Client: One residue of this target catches the eye: a phenylalanine on a loop, next to two valines and close to a strand lined with greasy side chains. The target is a GRAM domain-containing protein from Bacillota, and the sequence may be only one of its domains. The binder is a nanobody. Here are the two chains.
Target: MKSFVCSLCHNGILGGGLYLDSQSLTYKANKLTVDKKYRNLVLPMQEIKEISWKWVVFPIATVNMKNGELYKFVIFNKSRFAKWFQEYSR
Starting nanobody: QVQLVESGGGLVQAGGSLRLSCAASGFTISNKIMAWYRQAPGKEREWVAAITADGGITRYADSVKGRFTISRDNAKNTVYLQMNSLKPEDTAVYYCNVYDFDSYADLITYWGQGTQVTVSA

In silico complex, binder last:
Amino acid sequence: MKSFVCSLCHNGILGGGLYLDSQSLTYKANKLTVDKKYRNLVLPMQEIKEISWKWVVFPIATVNMKNGELYKFVIFNKSRFAKWFQEYSR
Amino acid sequence: QVQLVESGGGLVQAGGSLRLSCAASGFTISNKIMAWYRQAPGKEREWVAAITADGGITRYADSVKGRFTISRDNAKNTVYLQMNSLKPEDTAVYYCNVYDFDSYADLITYWGQGTQVTVSA
């Protein structure tokens, strides 16, 4: 399992952690004041269609799910995340 | 009504310091990314610095690293740019900028009106 500092882009920019292994990409919010649905967001690797990137003032990852859902994250170490995401998505 | 108001600009000698403030009203900055941009006469607007919602992670343009510090005071709903060791090439209008996202994760951004900084040789 690999961990990354991140923020979820949803009704604000919500600081947390991303945890990546062969089974899932999991976001955990730093604060309990985050809406319950988004405090522990589990995205199964098999349901992720693709991840695309955009530079604003920080790297923004868009996780596009096979069912059409989108989740956006600020991921501060894009290179390391992209490396391990490719590794675990084989 | 959403508003960003920059202040603290002025005339300063090379080597001097200024502290810019950006006061937000109509929204709270605590869960937003805040940034400073600047535009010199005849040049494109350029990014200067950014700070995360928590104030934990900052980024700077190479031209200002080690001289400028971005900070935030969420209790005062205000972002600061401490500018030290000022040079004539820092002369510009400085703009505060906010980045946010709605419930569909669509980008929302706001700009201030700017404050003039003039650095004399």
């Amino acid at each position: 399992m690999k961990s990354f500092v991140c923020s979820l882009c949803h009704n604000g920019i919500l600081g947390g952690g991303l945890y990546l292994d062969s089974q899932s990409l999991t976001y955990k919010a730093n604060k309990l004041t985050v809406d319950k649905k988004y405090r522990n967001l589990v995205l199964p690797m098999q349901e992720i269609k693709e991840i695309s990137w955009k530079w604003v003032v920080f790297p923004i990852a868009t996780v596009n799910m096979k069912n059409g859902e989108l989740y956006k994250f600020v991921i501060f170490n894009k290179s390391r995340f992209a490396k391990w995401f490719q590794e675990y998505s084989r | 009504q959403v508003q960003l108001v920059e202040s603290g600009g002025g005339l300063v000698q090379a080597g001097g310091s200024l502290r810019l403030s950006c006061a937000a009203s109509g929204f709270t900055i605590s869960n937003k990314i805040m940034a400073w941009y600047r535009q010199a006469p005849g040049k494109e607007r350029e990014w200067v610095a950014a700070i995360t919602a928590d104030g934990g992670i900052t980024r700077y343009a190479d031209s200002v690293k080690g001289r400028f510090t971005i900070s935030r005071d969420n209790a005062k709903n205000t972002v600061y740019l401490q500018m030290n060791s000022l040079k004539p090439e820092d002369t510009a209008v400085y703009y505060c900028n906010v980045y946010d996202f709605d419930s569909y994760a669509d980008l929302i951004t706001y700009w201030g009106q700017g404050t003039q900084v003039t650095v004399s040789a």
What does the nanobody do with that phenylalanine?

Consultant: It is the target's Phe58, and in the starting model the nanobody's Ile33, Ala50, Thr52 and Arg59 all pack against it. CDR3 works on the other side of the site, where the nanobody's Phe101 packs on the target's Cys9 and Ile13, and backbone hydrogen bonds run along the target's residues 10 to 12. Numbering is sequential along each chain, not an antibody scheme. Every structure and every effect discussed here is computed; none has been measured, so real binding remains unknown.

Client: Start in CDR3 with p.Tyr99Phe. What does the tyrosine touch?

Consultant: Tyr99 packs on the target's Val56 and Val57, beside Phe58. The substitution removes only its hydroxyl. The result is a predicted loss, so the parent stays as it was. Phe99 still packs on both valines, so the listed contacts don't explain the drop. The missing polar group is the only chemical difference, but what it was doing is unclear.

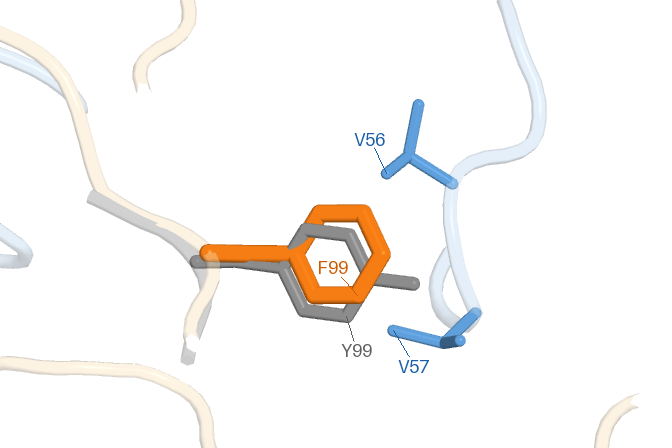
p.Tyr99Phe in close-up, with the old side chain gray, the new one orange, and the target's Val56 and Val57 blue. Throughout, dashed lines are the polar contacts of just the one model drawn; only those that persist from model to model count as bonds in the text.

Client: Next is p.Met34Leu, in CDR1. Is that residue at the interface?

Consultant: Not directly: Met34 has no lasting contact with the target. The leucine version is more likely to bind, by the model, and becomes the new parent. Leu34 doesn't touch the target either, but the nanobody's Ala53, in CDR2, now packs on the target's Ile13. The effect is presumably indirect, through a small resettling of the loops, though the contacts can't prove it.

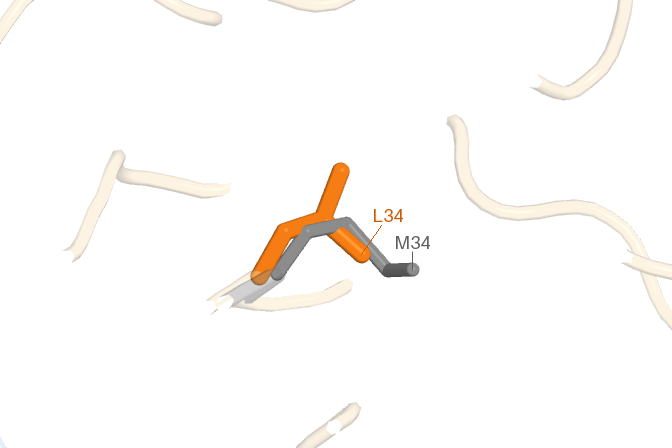
p.Met34Leu in close-up, with no target residue near enough to be drawn.

Client: Now p.Leu107Trp, near the end of CDR3.

Consultant: Leu107 only grazes the target's Val56. Putting tryptophan there is predicted to impair binding severely, and the parent is kept. Trp107 gains plenty of contact, packing on the target's Cys9, Ile13, Val56 and Ile60. However, the nanobody's Phe101 loses its packing on Ile13 and its backbone bond to Asn11, shifting onto Lys72, and Asp102 loses its own backbone bond to Asn11. Ser103 does form a hydrogen bond to His10. Most likely the big ring crowds out Phe101.

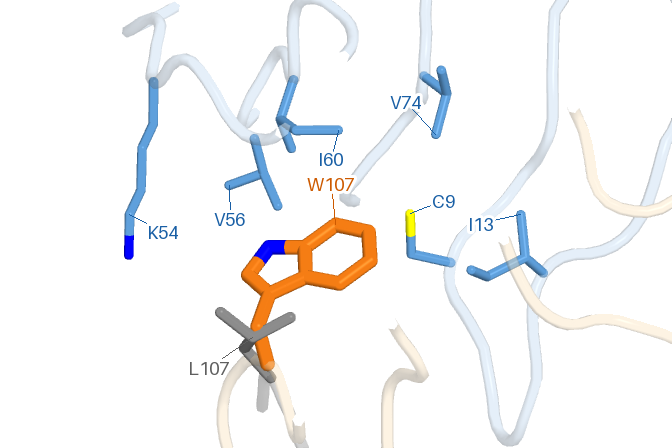
p.Leu107Trp in close-up, with the target's Cys9, Ile13, Lys54, Val56, Ile60 and Val74.

Client: And Phe101 itself? Take p.Phe101Asp.

Consultant: In the parent, Phe101 packs on the target's Cys9, Ile13 and Ile60, while its backbone bonds to the backbones of Asn11 and Gly12. With aspartate there is a large predicted loss, and the parent is unchanged. The model can't place this variant dependably, so there are no new contacts to read. A negative charge probably suits such a greasy patch poorly.

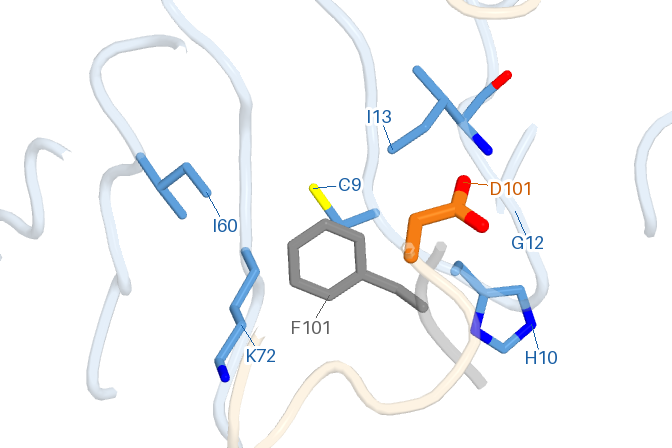
p.Phe101Asp in close-up, with the target's Cys9, His10, Gly12, Ile13, Ile60 and Lys72.

Client: Then a round with two substitutions, p.Ile51Met + p.Asp106Asn. Where do they sit?

Consultant: Ile51 is in CDR2 and just reaches the target's Phe58; Asp106 is in CDR3 and has no steady partner on the target. Together they are predicted to improve binding, and both carry forward into the new parent. Met51 touches Phe58 as lightly as before, and Asn106 still has no partner. The contacts give no reason, and the two changes can't be credited separately.

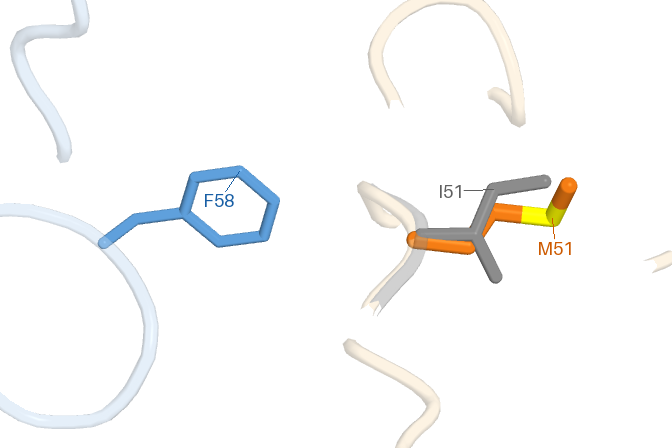
p.Ile51Met, one of the round's two substitutions, in close-up with the target's Phe58.

Client: Back to position 101, with p.Phe101Arg.

Consultant: The phenylalanine's contacts are as described: Cys9, Ile13 and Ile60 of the target, plus the two backbone bonds. Arginine makes the design far less likely to bind, by the model, so the parent stands. Again no trustworthy placement emerges. A positive charge seems as unwelcome here as a negative one, probably because the surroundings are mostly nonpolar.

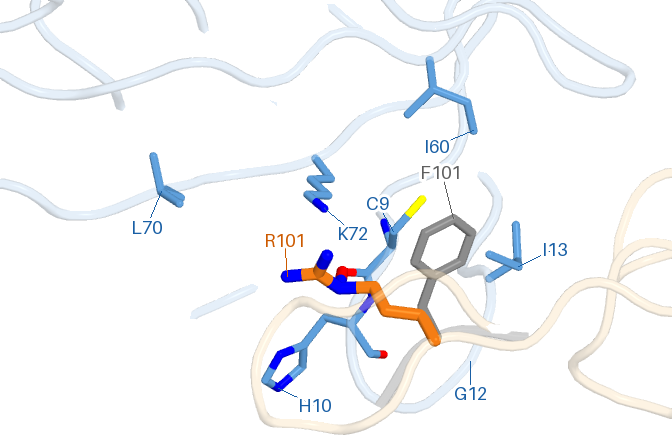
p.Phe101Arg in close-up, with the target's Cys9, His10, Gly12, Ile13, Ile60, Leu70 and Lys72.

Client: Another pair, both in CDR2: p.Ala53Asn + p.Arg59Leu.

Consultant: Ala53 packs on the target's Ile13. Arg59 packs on Trp55 and Phe58, and its side chain hydrogen-bonds to the backbone of Val57. Together the changes bring a large predicted loss, and neither is kept. Asn53 adds hydrogen bonds to Ser7 and to the backbone of Ile13 while still packing on Ile13, and the nanobody's Leu107 now packs on Val56. Leu59, though, keeps only Phe58. The arginine's lost contacts are the likelier cause, but the pairing leaves that unproven.

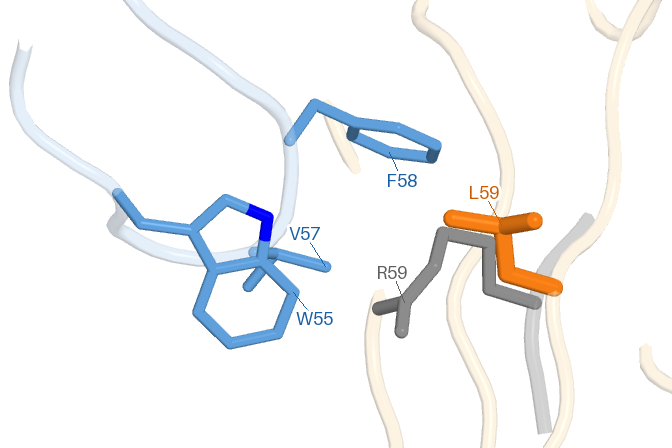
p.Arg59Leu, one of the round's two substitutions, in close-up with the target's Trp55, Val57 and Phe58.

Client: In CDR1, p.Ile33Thr.

Consultant: Ile33 packs on two target residues, Ile13 and Phe58. Threonine is predicted to impair binding, and the parent keeps its isoleucine. Thr33 still packs on Phe58 but no longer on Ile13. A smaller, more polar side chain probably covers this greasy surface less well.

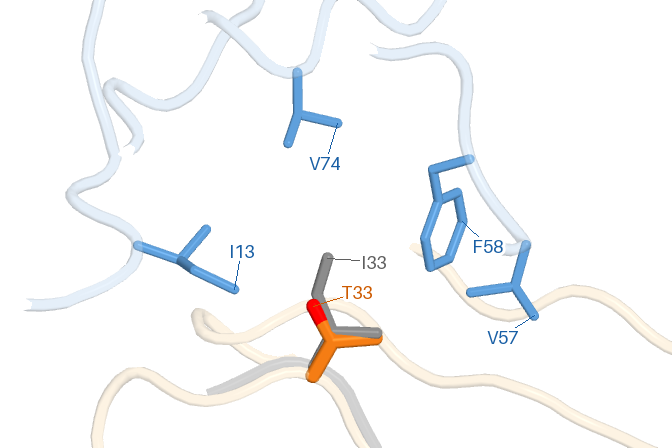
p.Ile33Thr in close-up, with the target's Ile13, Val57, Phe58 and Val74.

Client: Two positions along, p.Ala35Phe.

Consultant: Ala35 is small and only brushes the target's Val57. The phenylalanine brings a large predicted loss; the parent goes on unaltered. Phe35 packs on Val57, but the nanobody's Tyr99 gives up its own packing there. Two hydrogen bonds appear, from the Asp100 side chain to the backbone of Gly12 and from the Ser103 backbone to Asn11, without rescuing the prediction. The likely problem is bulk where there was little room.

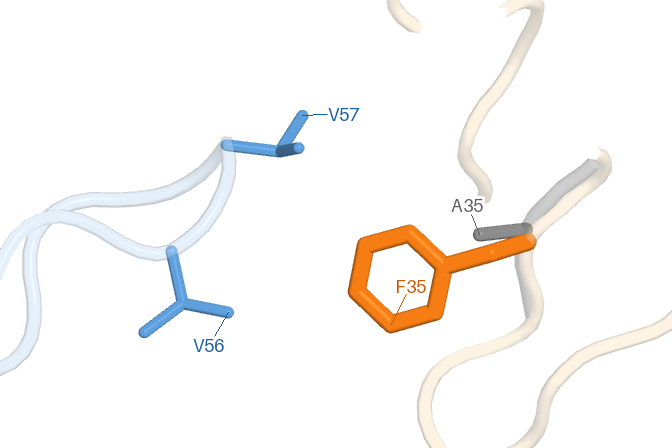
p.Ala35Phe in close-up, with the target's Val56 and Val57.

Client: Position 107 again, this time p.Leu107Phe.

Consultant: Leu107 lies lightly against the target's Lys54 and Val56. The phenylalanine version is less likely to bind, by the model, and is not adopted. Phe107 packs more firmly on Val56, so added contact doesn't translate into a predicted benefit. As with tryptophan, the larger ring may simply be too big for this spot.

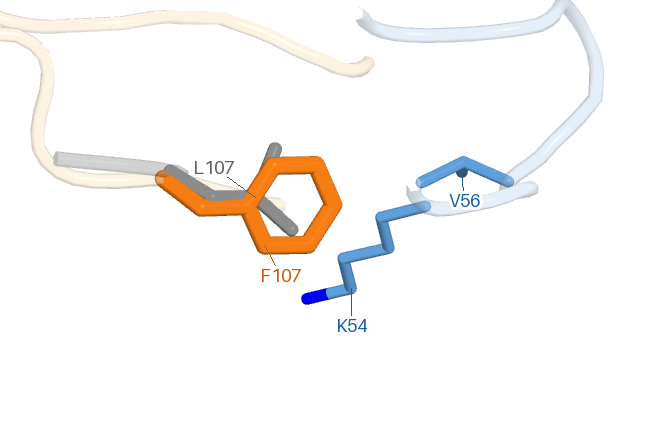
p.Leu107Phe in close-up, with the target's Lys54 and Val56.

Client: What about a smaller greasy residue at 101: p.Phe101Val?

Consultant: The starting point is still Phe101 on the target's Cys9, Ile13 and Ile60, with backbone bonds to Asn11 and Gly12. Valine is predicted to impair binding by a wide margin, leaving the parent in place. Val101 packs on Cys9, His10 and Gly12, and keeps the backbone bond to Gly12 but not the one to Asn11. The nanobody's Ser103 now packs on Asn11. Valine is probably too small to reach Ile13 and Ile60.

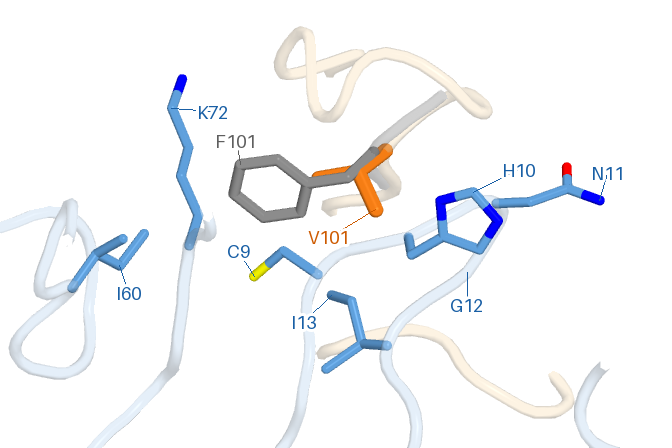
p.Phe101Val in close-up, with the target's Cys9, His10, Asn11, Gly12, Ile13, Ile60 and Lys72.

Client: And p.Phe101Leu, which is closer in size?

Consultant: The same phenylalanine contacts are at stake. This too is a large predicted loss, and the parent holds. The model finds no reliable placement, so nothing can be said about what Leu101 touches. Leucine is greasy but lacks a flat ring, which hints that greasiness alone is not enough here.

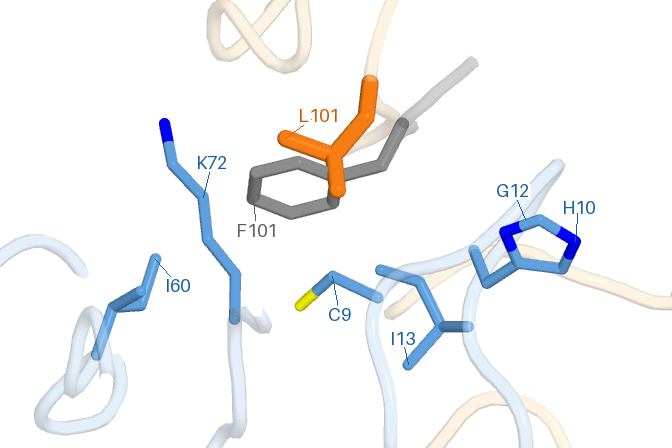
p.Phe101Leu in close-up, with the target's Cys9, His10, Gly12, Ile13, Ile60 and Lys72.

Client: Over to CDR2, with p.Thr52Ile.

Consultant: Thr52 packs on the target's Phe58 and Phe76. Isoleucine gives a predicted gain, and this version becomes the parent. Ile52 keeps both phenylalanines and adds Ile13 and Val74. Nearby, the nanobody's Asp54 forms a salt bridge with Lys31 and a hydrogen bond to the backbone of Gly15, while the Asp100 side chain bonds to the backbone of Gly12. A larger, fully greasy side chain probably suits this nonpolar surface better.

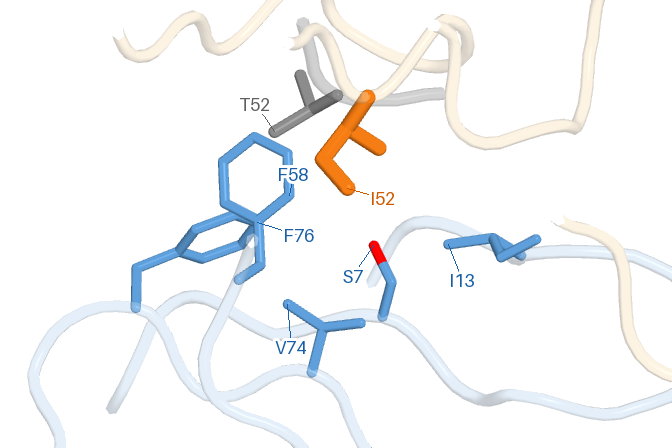
p.Thr52Ile in close-up, with the target's Ser7, Ile13, Phe58, Val74 and Phe76.

Client: Position 101 once more: p.Phe101Tyr.

Consultant: In this parent, Phe101 packs on the target's Cys9 and Ile13 and keeps its backbone bonds to Asn11 and Gly12. With tyrosine, predicted binding is essentially unchanged, so the parent retains phenylalanine. Tyr101 makes the same contacts. Keeping the aromatic ring is probably what matters, with the extra hydroxyl tolerated.

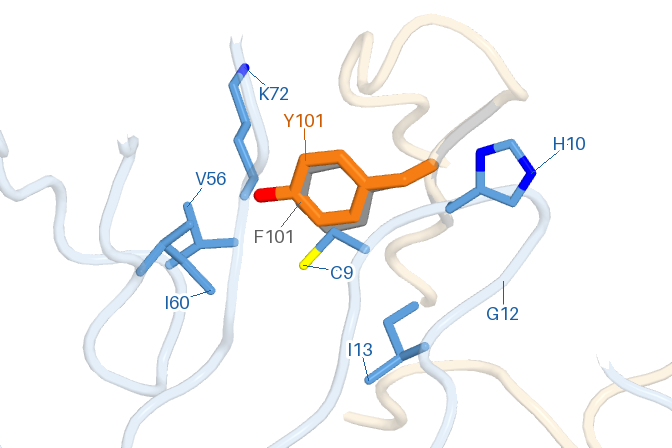
p.Phe101Tyr in close-up, with the target's Cys9, His10, Gly12, Ile13, Val56, Ile60 and Lys72.

Client: Then a neighbouring pair, p.Asp102Ser + p.Ser103Val.

Consultant: Both residues hold the target through their backbones, Asp102 to the backbone of Asn11, and Ser103 to His10 and Asn11. The model sees no real difference in binding, and the parent is not replaced. Ser102 keeps its bond. Val103 keeps the one to His10, loses the one to Asn11, and packs on both residues instead. Side chains may matter less here because the backbone does much of the work.

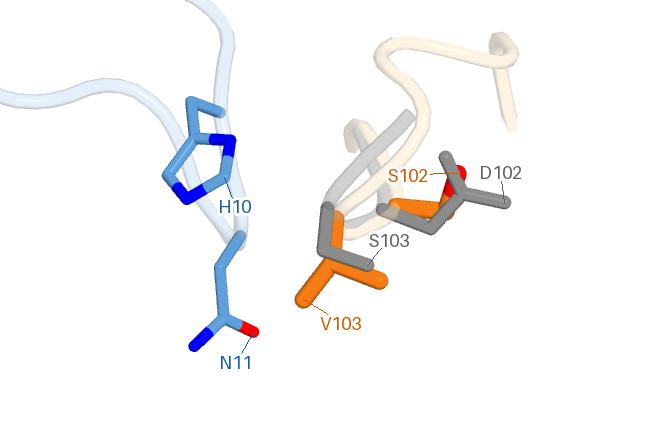
p.Asp102Ser + p.Ser103Val in close-up, with the target's His10 and Asn11.

Client: And p.Asp102Gln alone?

Consultant: The residue at stake is again Asp102, with its backbone bond to the target's Asn11. Glutamine is predicted to impair binding, and the parent keeps aspartate. Gln102 merely grazes Asn11, and the backbone bonds from the nanobody's Ser103 to His10 and from Ala105 to Lys72 disappear. The longer side chain may disturb this stretch, where the shorter serine left its bond intact.

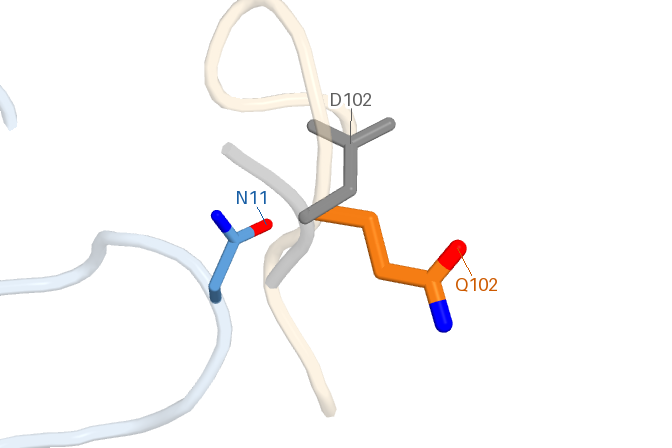
p.Asp102Gln in close-up, with the target's Asn11.

Client: Which design stands as the overall best?

Consultant: The parent from the p.Thr52Ile round, which also carries p.Met34Leu, p.Ile51Met and p.Asp106Asn. Its predicted gain over the starting nanobody is large.
Final nanobody: QVQLVESGGGLVQAGGSLRLSCAASGFTISNKILAWYRQAPGKEREWVAAMIADGGITRYADSVKGRFTISRDNAKNTVYLQMNSLKPEDTAVYYCNVYDFDSYANLITYWGQGTQVTVSA

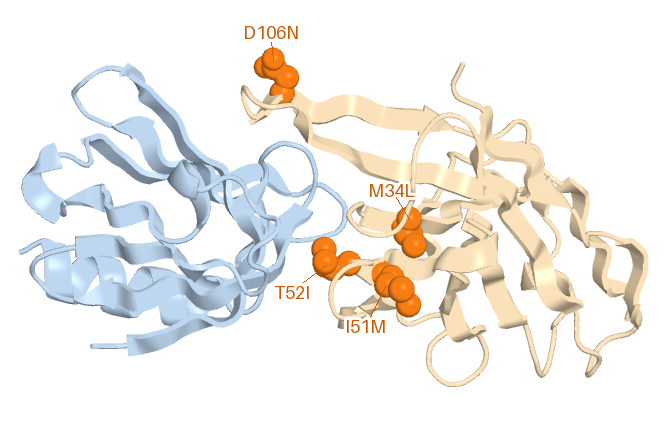
The whole final complex, with the target pale blue, the nanobody pale orange, and the side chains that differ from the start as orange spheres.

Client: So what does this target want from a binder?

Consultant: The predictions favor a greasy, well-fitted surface framed by backbone hydrogen bonds. Position 101 is the most demanding: an aromatic ring, phenylalanine or tyrosine, against the target's Cys9 and Ile13. Charge, valine and leucine all fare badly there. Positions 33 and 52 favor isoleucine over threonine, against Ile13 and Phe58. Tyrosine is preferred to phenylalanine at 99, for reasons the contacts don't show.

Room matters as much as contact. Position 35 favors alanine over phenylalanine, and 107 favors leucine over either larger aromatic, even though those rings touch more of the target. At 102, what seems to count is the backbone bond to Asn11: glutamine loses it, while serine keeps it, at least alongside Val103. Arg59 looks worth keeping for Trp55, Phe58 and the backbone of Val57, though it was only changed together with Ala53. Leucine at 34 is favored without touching the target, and Met51 with Asn106 is favored only as a pair.